Interviewer: The target is an addiction module antidote protein: MKHEINDFDPAEYLDNDEMIAGYLSDALETQDPAFIADAIGVVARAKGMKRVAEDAGVSRESLYRALSANGNPEFGTVLKVLASLNIKLIAQPDSVKPHNTAA

The starting nanobody, numbered sequentially like the target, is: EVQLVESGGGLVQPGRSLTLSCAASGFDVSFYAMGWYRQAPGKQRELVAAILGDDTKYIDSVRGRFTISRDNAKNSIYLQMNSLRPEDTALYYCARFLGFRVPRPEYAYWGQGTQVTVSS

Structure prediction before any mutation:
């Protein structure tokens, strides 16, 4: 059976910091590097790839490649991109699962 | 922790109405794509309706009969189901989709479901 509902276009909704933070937090929760890189790329394109690349200190071409589903951006580049997007990473412990069960 | 709790299902006669509710916790419903799926016996889960911001989407078989809505103050979404038909009989699931990528069930949080049965 074929679905008749298509995806919401992220560019239509990434117009404030809270929506951007939610979108990127969703991507990070997947723990899927390809999905995460692509999601950051979607936000960067919505906010202006030229400006984001300038802020991150890389060429636009390098940034397009790094923030694709096949990209593997250096973490320093990721932090600079997120800073350009007004996003800061915060660590949260997983308080639902005991940390001492890793043995 | 993300939790979704559906309620409002039941047994109703054809032509009647039901309102399903989904109470969310662990996140703010206003910033995420959410929706309702249903699964009839022996069939795969199918997306029925989705909401993001003020935009709503429906499959054709429920358009004009079902309405998805969100109440940010109660951190909940709803499915108003009017003019119910026997083919609407299913287990209905609330879902939060990751990355606005409806319909990608592998990247969604699910509730336990609420049963809707439409029979005379």
């Amino acid at each position: 059976m074929k679905h008749e509902i298509n995806d919401f276009d992220p560019a239509e909704y990434l117009d404030n910091d809270e929506m951007i933070a939610g979108y990127l937090s969703d991507a990070l929760e997947t723990q899927d590097p390809a999905f995460i890189a692509d999601a950051i790329g979607v936000v960067a394109r919505a906010k202006g790839m030229k400006r984001v690349a300038e802020d991150a200190g890389v060429s636009r071409e390098s940034l397009y490649r790094a923030l694709s589903a096949n990209g593997n951006p250096e973490f320093g580049t990721v932090l600079k991109v997120l800073a350009s997007l007004n996003i800061k990473l915060i660590a949260q412990p997983d308080s639902v699962k005991p940390h001492n069960t890793a043995a | 922790e993300v939790q979704l709790v559906e309620s409002g299902g039941g047994l109703v006669q054809p032509g009647r109405s039901l309102t399903l509710s989904c109470a969310a916790s662990g996140f703010d419903v206003s910033f995420y794509a959410m929706g309702w799926y249903r699964q009839a016996p022996g069939k795969q889960r199918e997306l029925v309706a989705a909401i993001l911001g003020d935009d709503t989407k429906y499959i054709d078989s429920v358009r004009g009969r079902f309405t998805i809505s969100r109440d940010n103050a109660k951190n909940s979404i709803y499915l108003q189901m009017n003019s119910l038909r026997p083919e609407d009989t299913a287990l209905y699931y609330c879902a939060r989709f990751l990355g606005f990528r409806v319909p990608r069930p592998e990247y969604a949080y699910w509730g336990q479901g609420t049963q809707v049965t439409v029979s005379s």

Designer: All structures and outcomes here are computed predictions, untested by experiment.

Interviewer: Binder D55, in CDR2, touches target F8 and Y13, hydrogen bonds to Y13 and lies near the like-charged E12. Does D55Y give better affinity than the starting design?

Designer: No, poorer predicted affinity, with no reliable bound structure. Losing aspartate's hydrogen bond or adding bulk may outweigh any relief of charge repulsion.

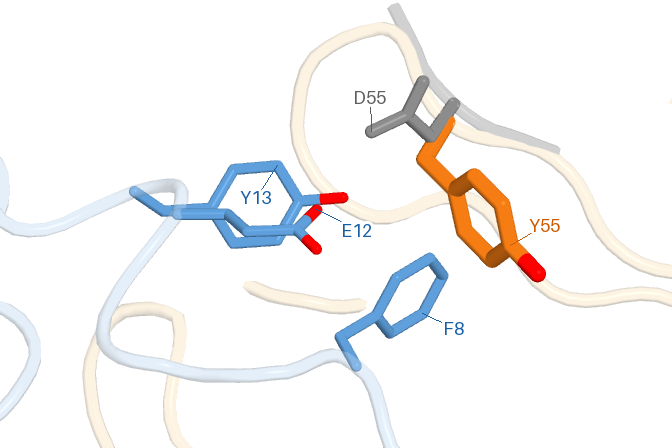
D55Y laid onto the starting pose, with the old side chain gray, the new one orange and target F8, E12 and Y13 blue. Dashes in these pictures mark polar contacts in a single prediction; only those that persist from model to model count as bonds in the text.

Interviewer: A33, in CDR1, rests against target F8. Is A33Y going to bind worse?

Designer: No, about equally, as modelled. Tyrosine still meets F8, but the binder shifts. CDR3 gains contacts with target D7, F35 and V42, while CDR1 loses contacts with E18, G22 and D26. These may cancel out, and alanine stays.

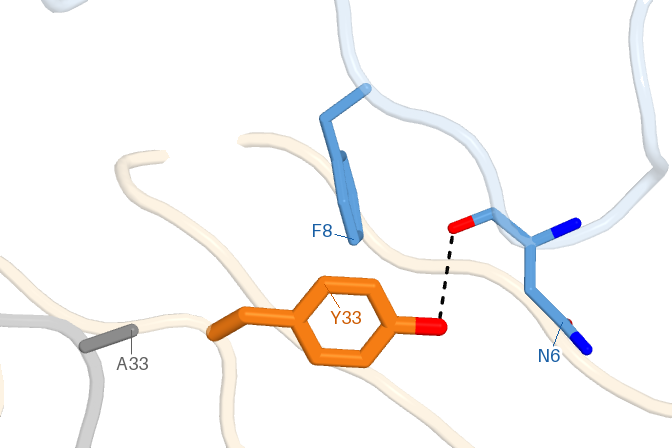
A33Y beside target N6 and F8.

Interviewer: Y58, in CDR2, only grazes target I5. How do you rate Y58F for binding?

Designer: Most likely neutral, by prediction. Phenylalanine grazes I5 too, suggesting that the hydroxyl adds little. The starting design stands.

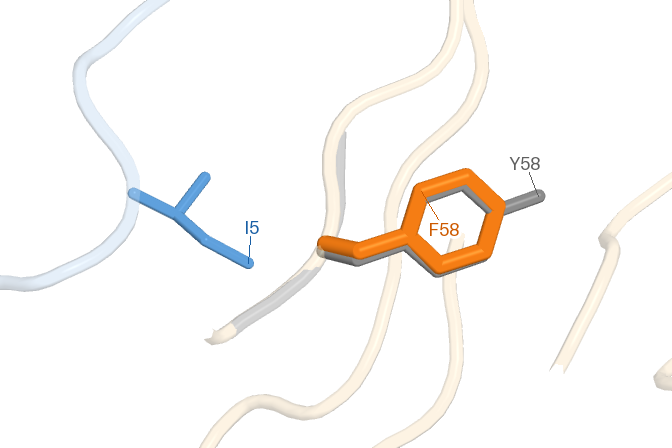
Y58F beside target I5.

Interviewer: Y32, in CDR1, lies against G22 and D26 on a target helix. Does Y32V improve affinity?

Designer: Yes, predicted affinity is better, making this the best design so far. Valine has no lasting target contact, but binder K57 gains hydrogen bonds to the backbone of target N6 and D7. Removing the large ring may let the binder settle better.

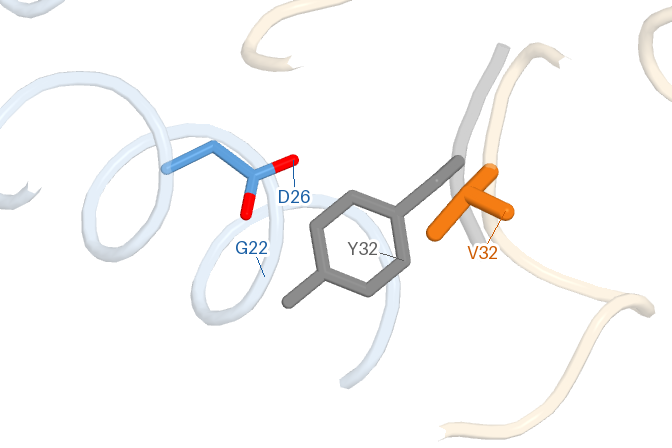
Y32V with target G22 and D26.

Interviewer: V102, in CDR3, touches target F8 and makes a backbone hydrogen bond to D7. Will adding V102I weaken binding?

Designer: No, it is expected to bind about equally. Isoleucine keeps those interactions and also leans on D7, but binder K57 loses its new hydrogen bonds, perhaps offsetting the gain. Valine stays.

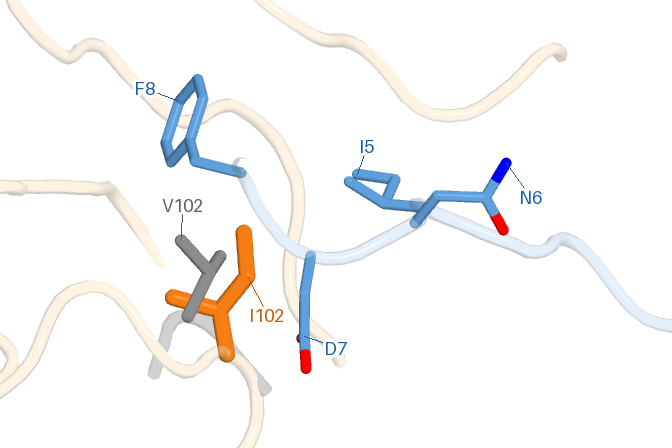
V102I along target I5, N6, D7 and F8.

Interviewer: Back to binder A33, against target F8. What is your rating of A33V?

Designer: Probably harmful, and the prediction cannot place this mutant with confidence. Since tyrosine is tolerated in the starting design, size alone is a poor explanation. Valine's branching next to the backbone may be the difficulty.

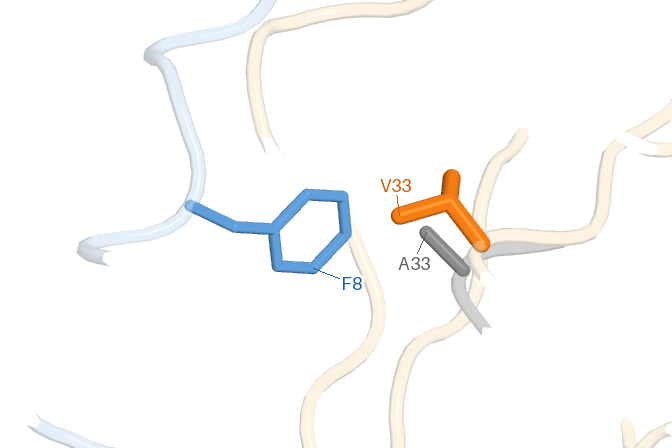
A33V beside target F8.

Interviewer: L52, in CDR2, sits against the rings of target F8 and Y13. Does L52M beat the best design so far on affinity?

Designer: No, predicted affinity is about equal. Methionine reaches the same rings, so one flexible hydrophobic chain seems to serve like another. Small contact changes around target N6 and D7 bring no net benefit, and leucine stays.

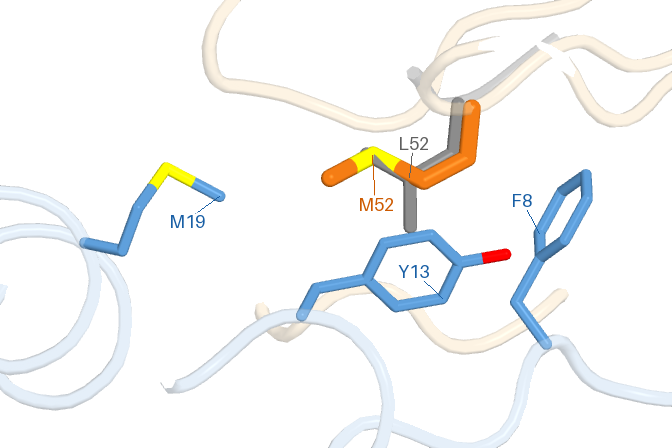
L52M among target F8, Y13 and M19.

Interviewer: G99, in CDR3, hydrogen bonds through its backbone to target D26. Is G99V going to bind worse?

Designer: Yes, worse in the prediction. Valine touches target Y23, D26, A27 and F35, but the backbone bond disappears, as do binder K57's bonds to target N6 and D7. The added packing apparently fails to repay those losses.

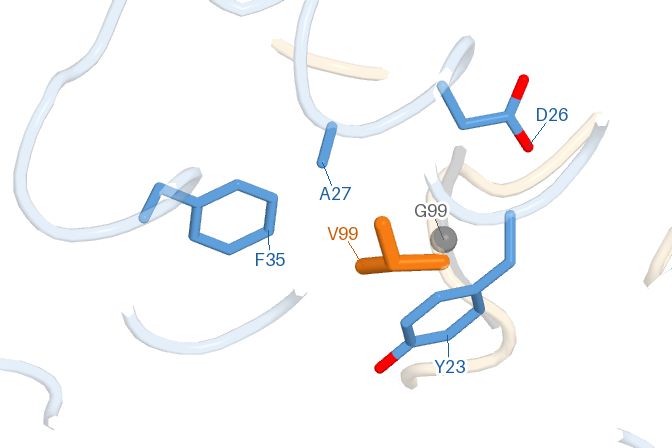
G99V with target Y23, D26, A27 and F35.

Interviewer: R101, in CDR3, touches target F35 and forms a salt bridge with D38. How does R101N rate?

Designer: Likely neutral for modelled binding, so it is not kept. Asparagine instead touches and hydrogen bonds to target D7, while binder V102 loses its own bond there. It looks like an even exchange of polar interactions.

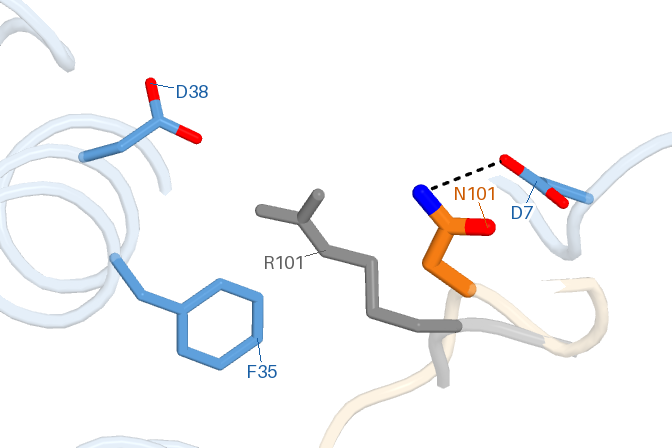
R101N with target D7, F35 and D38.

Interviewer: Binder L52 again, beside target F8 and Y13. Does L52Y raise affinity?

Designer: No, predicted affinity falls, and no dependable binding arrangement emerges. Aromatic neighbours do not guarantee room for another ring, and tyrosine may be too bulky and rigid here.

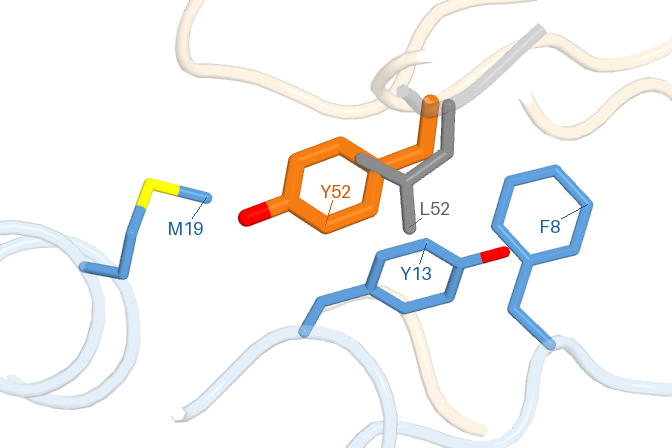
L52Y among target F8, Y13 and M19.

Interviewer: Y109, in CDR3, hydrogen bonds to target E29. Will Y109R bind less well?

Designer: Yes, it is predicted to bind worse, and its placement is uncertain. Arginine could in principle pair with glutamate, but the tyrosine's shape and hydrogen bond geometry may matter more than opposite charge.

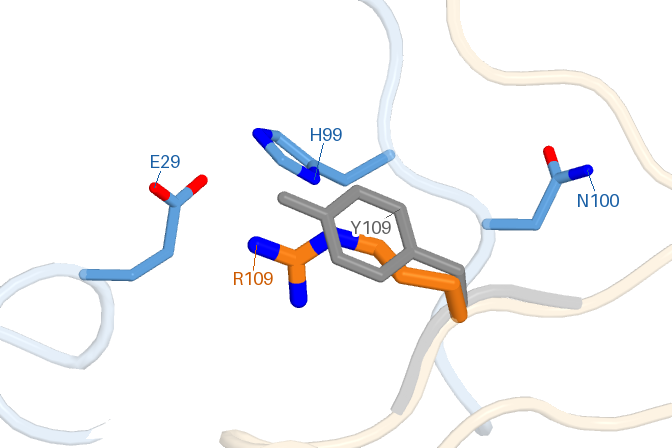
Y109R laid onto the earlier pose, with target E29, H99 and N100.

Interviewer: Returning to binder G99 and its backbone bond to target D26, how would you judge G99F?

Designer: Most likely harmful to predicted binding. There is no trustworthy structure to read contacts from, though a large ring could plausibly crowd the loop away from the target helix.

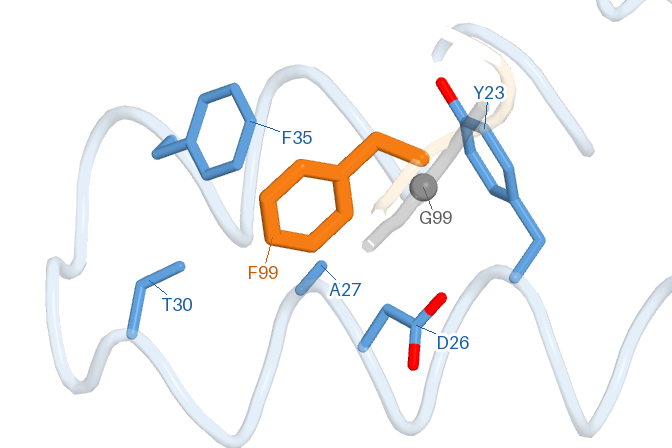
G99F with target Y23, D26, A27, T30 and F35.

Interviewer: P103, in CDR3, currently rests on target D7. Does P103A give better affinity?

Designer: Yes, computed affinity improves, and P103A joins Y32V in the best design so far. Alanine makes a backbone hydrogen bond to D7. Proline lacks an amide hydrogen, so replacing it supplies a donor and loosens the loop, either of which could help.

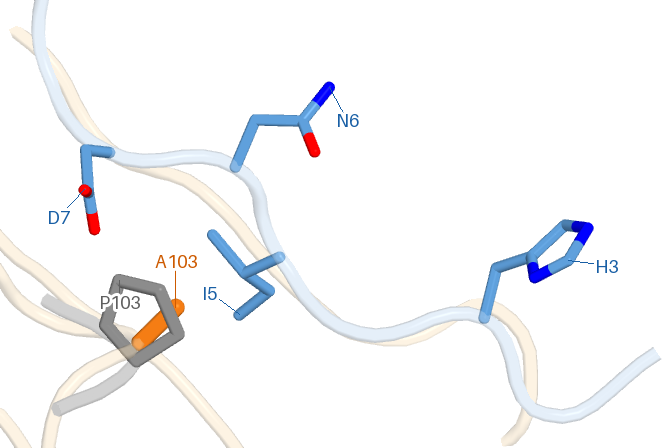
P103A near target H3, I5, N6 and D7.

Interviewer: Binder V32 now just brushes target D26. Is V32H going to bind worse?

Designer: No, it is predicted to bind far better, and histidine is carried forward. It lies against target G22 and hydrogen bonds to D26. Binder E1, L52 and K57 also gain contacts with target V96, M19 and N6, respectively. A compact polar ring seems well suited to covering the exposed glycine while reaching the aspartate.

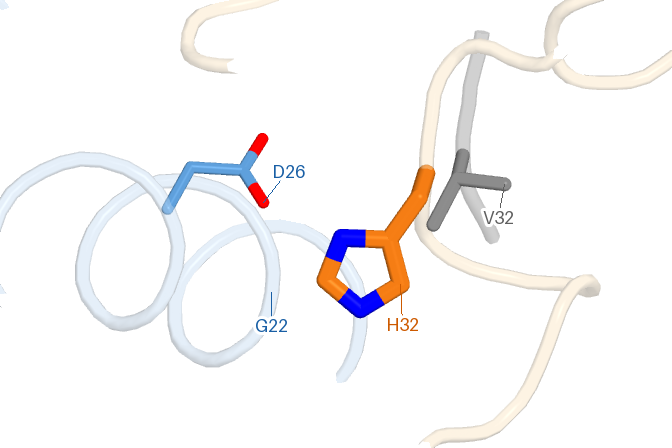
V32H with target G22 and D26.

Interviewer: F97, in CDR3, has only a glancing contact with target D26. How do you rate F97V?

Designer: Probably neutral, going by the prediction. Valine's contact is just as faint, which may be why it matters little. Elsewhere, binder Y107 gains a hydrogen bond to target N100, but binder E106 nears the like-charged target D32. Phenylalanine stays.

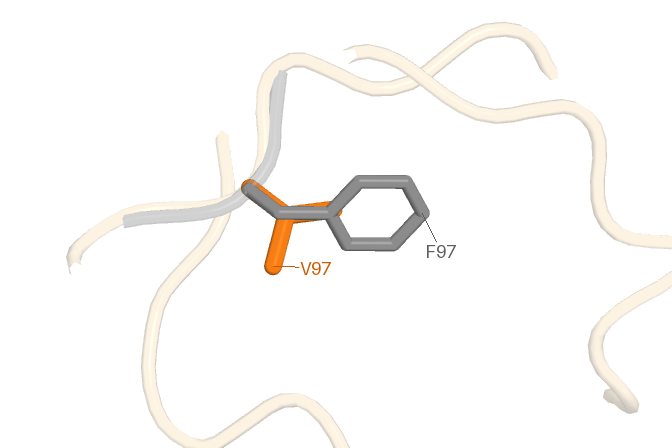
F97V, with no target residue close enough to draw.

Interviewer: Binder G99 still has its backbone bond to target D26. Does G99T improve affinity?

Designer: No, modelled affinity is about equal, so glycine stays. Threonine touches target Y23, D26, A27 and F35, as valine does, yet preserves the backbone bond. That may explain the difference, although this mutant also carries H32 and A103, which the valine mutant lacks.

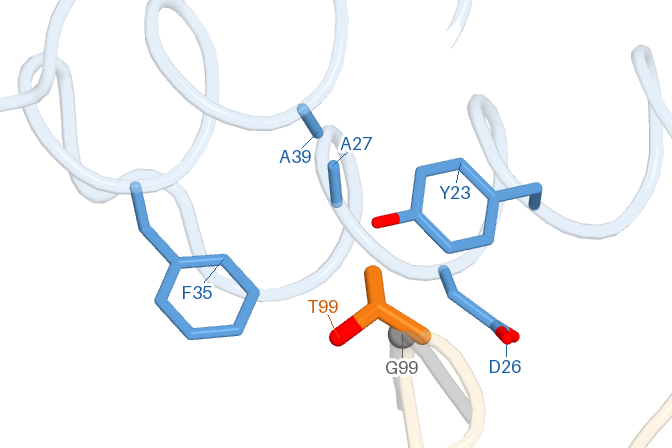
G99T with target Y23, D26, A27, F35 and A39.

Interviewer: Binder R101 retains its salt bridge to target D38. Will R101N bind worse in this newer background?

Designer: No, again about equally by prediction. Asparagine touches target D7, and binder L98 and F100 pick up packing elsewhere. Arginine stays, but its salt bridge appears dispensable.

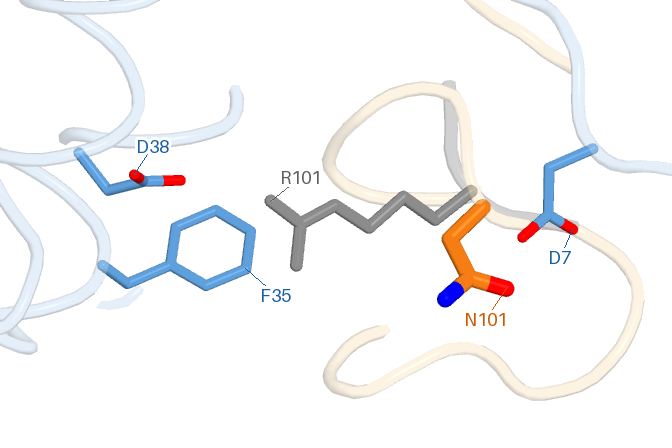
R101N near target D7, F35 and D38.

Interviewer: Binder L52 now reaches target M19 as well as F8 and Y13. What is your verdict on L52V?

Designer: Expected to be neutral for binding, so leucine remains. Valine loses M19 but keeps both rings, which may be the main job here. Binder A33 loses touch with target F8, while binder K57 regains its bond to the backbone of target D7.

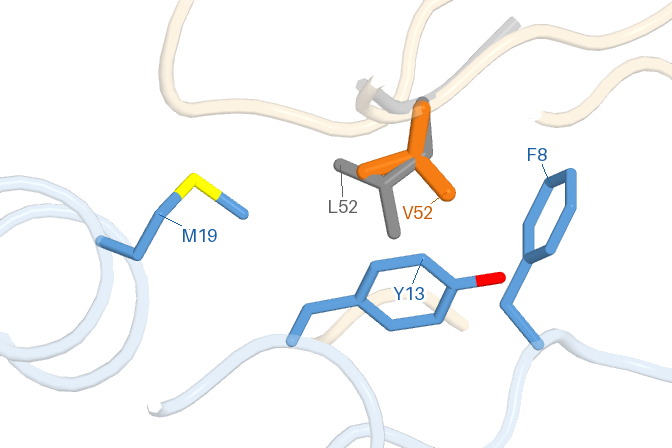
L52V among target F8, Y13 and M19.

Interviewer: Binder H32 covers target G22 and hydrogen bonds to D26. Does H32N give better affinity?

Designer: No, far poorer predicted affinity. Asparagine scarcely reaches D26 and leaves G22, and the binder E1, L52 and K57 contacts gained with histidine vanish. Polarity alone seems insufficient without the ring's reach and flat surface.

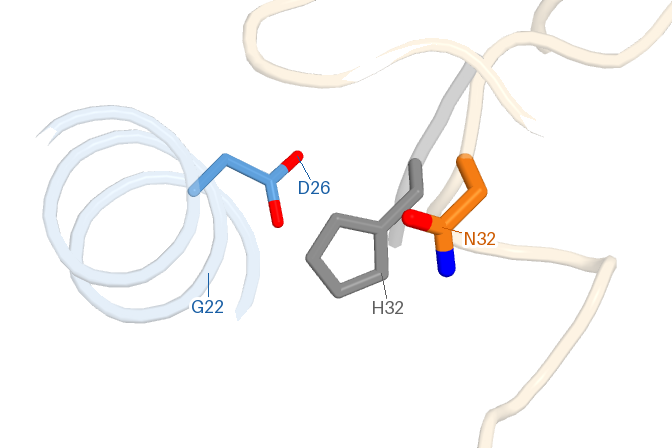
H32N with target G22 and D26.

Interviewer: Which design is best overall?

Designer: The one carrying Y32H/P103A, predicted to bind far better than the start, with a confidently modelled interface: EVQLVESGGGLVQPGRSLTLSCAASGFDVSFHAMGWYRQAPGKQRELVAAILGDDTKYIDSVRGRFTISRDNAKNSIYLQMNSLRPEDTALYYCARFLGFRVARPEYAYWGQGTQVTVSS

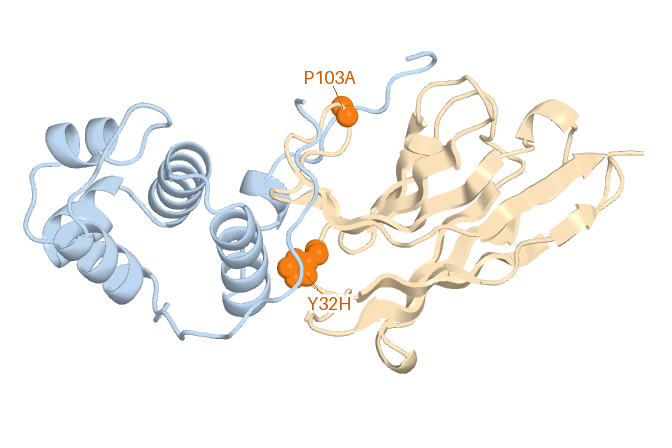
The final complex, with the target pale blue, the binder pale orange and the side chains that differ from the start as orange spheres.

Interviewer: What does this target want from a binder?

Designer: The predictions favor hydrophobic cover combined with well-placed hydrogen bonds to its acidic residues. Binder A33, A50, L52, K57 and V102 surround target F8, while binder F100 lies against target P10, Y13, M19 and Y23. Binder R96 forms salt bridges with target D26 and E29, and binder residues 105 to 110 run along the target's C-terminal tail. Several of these positions are never varied, so their importance is inferred from contacts alone.

On the binder, the clearest preference is histidine at 32, facing target G22 and D26. Alanine is favored over proline at 103, where the backbone bonds to target D7. Position 99 suits glycine or threonine, which keep the backbone bond to target D26, and 52 accepts leucine, methionine or valine. The predictions also favor keeping D55 and Y109, the hydrogen bond partners of target Y13 and E29, while binder positions 58, 97, 101 and 102 tolerate the substitutions tried.

They argue against asparagine at 32, valine at 33, tyrosine at 52 or 55, valine or phenylalanine at 99, and arginine at 109. Extra packing seems a poor trade when it costs a backbone hydrogen bond to the target helix.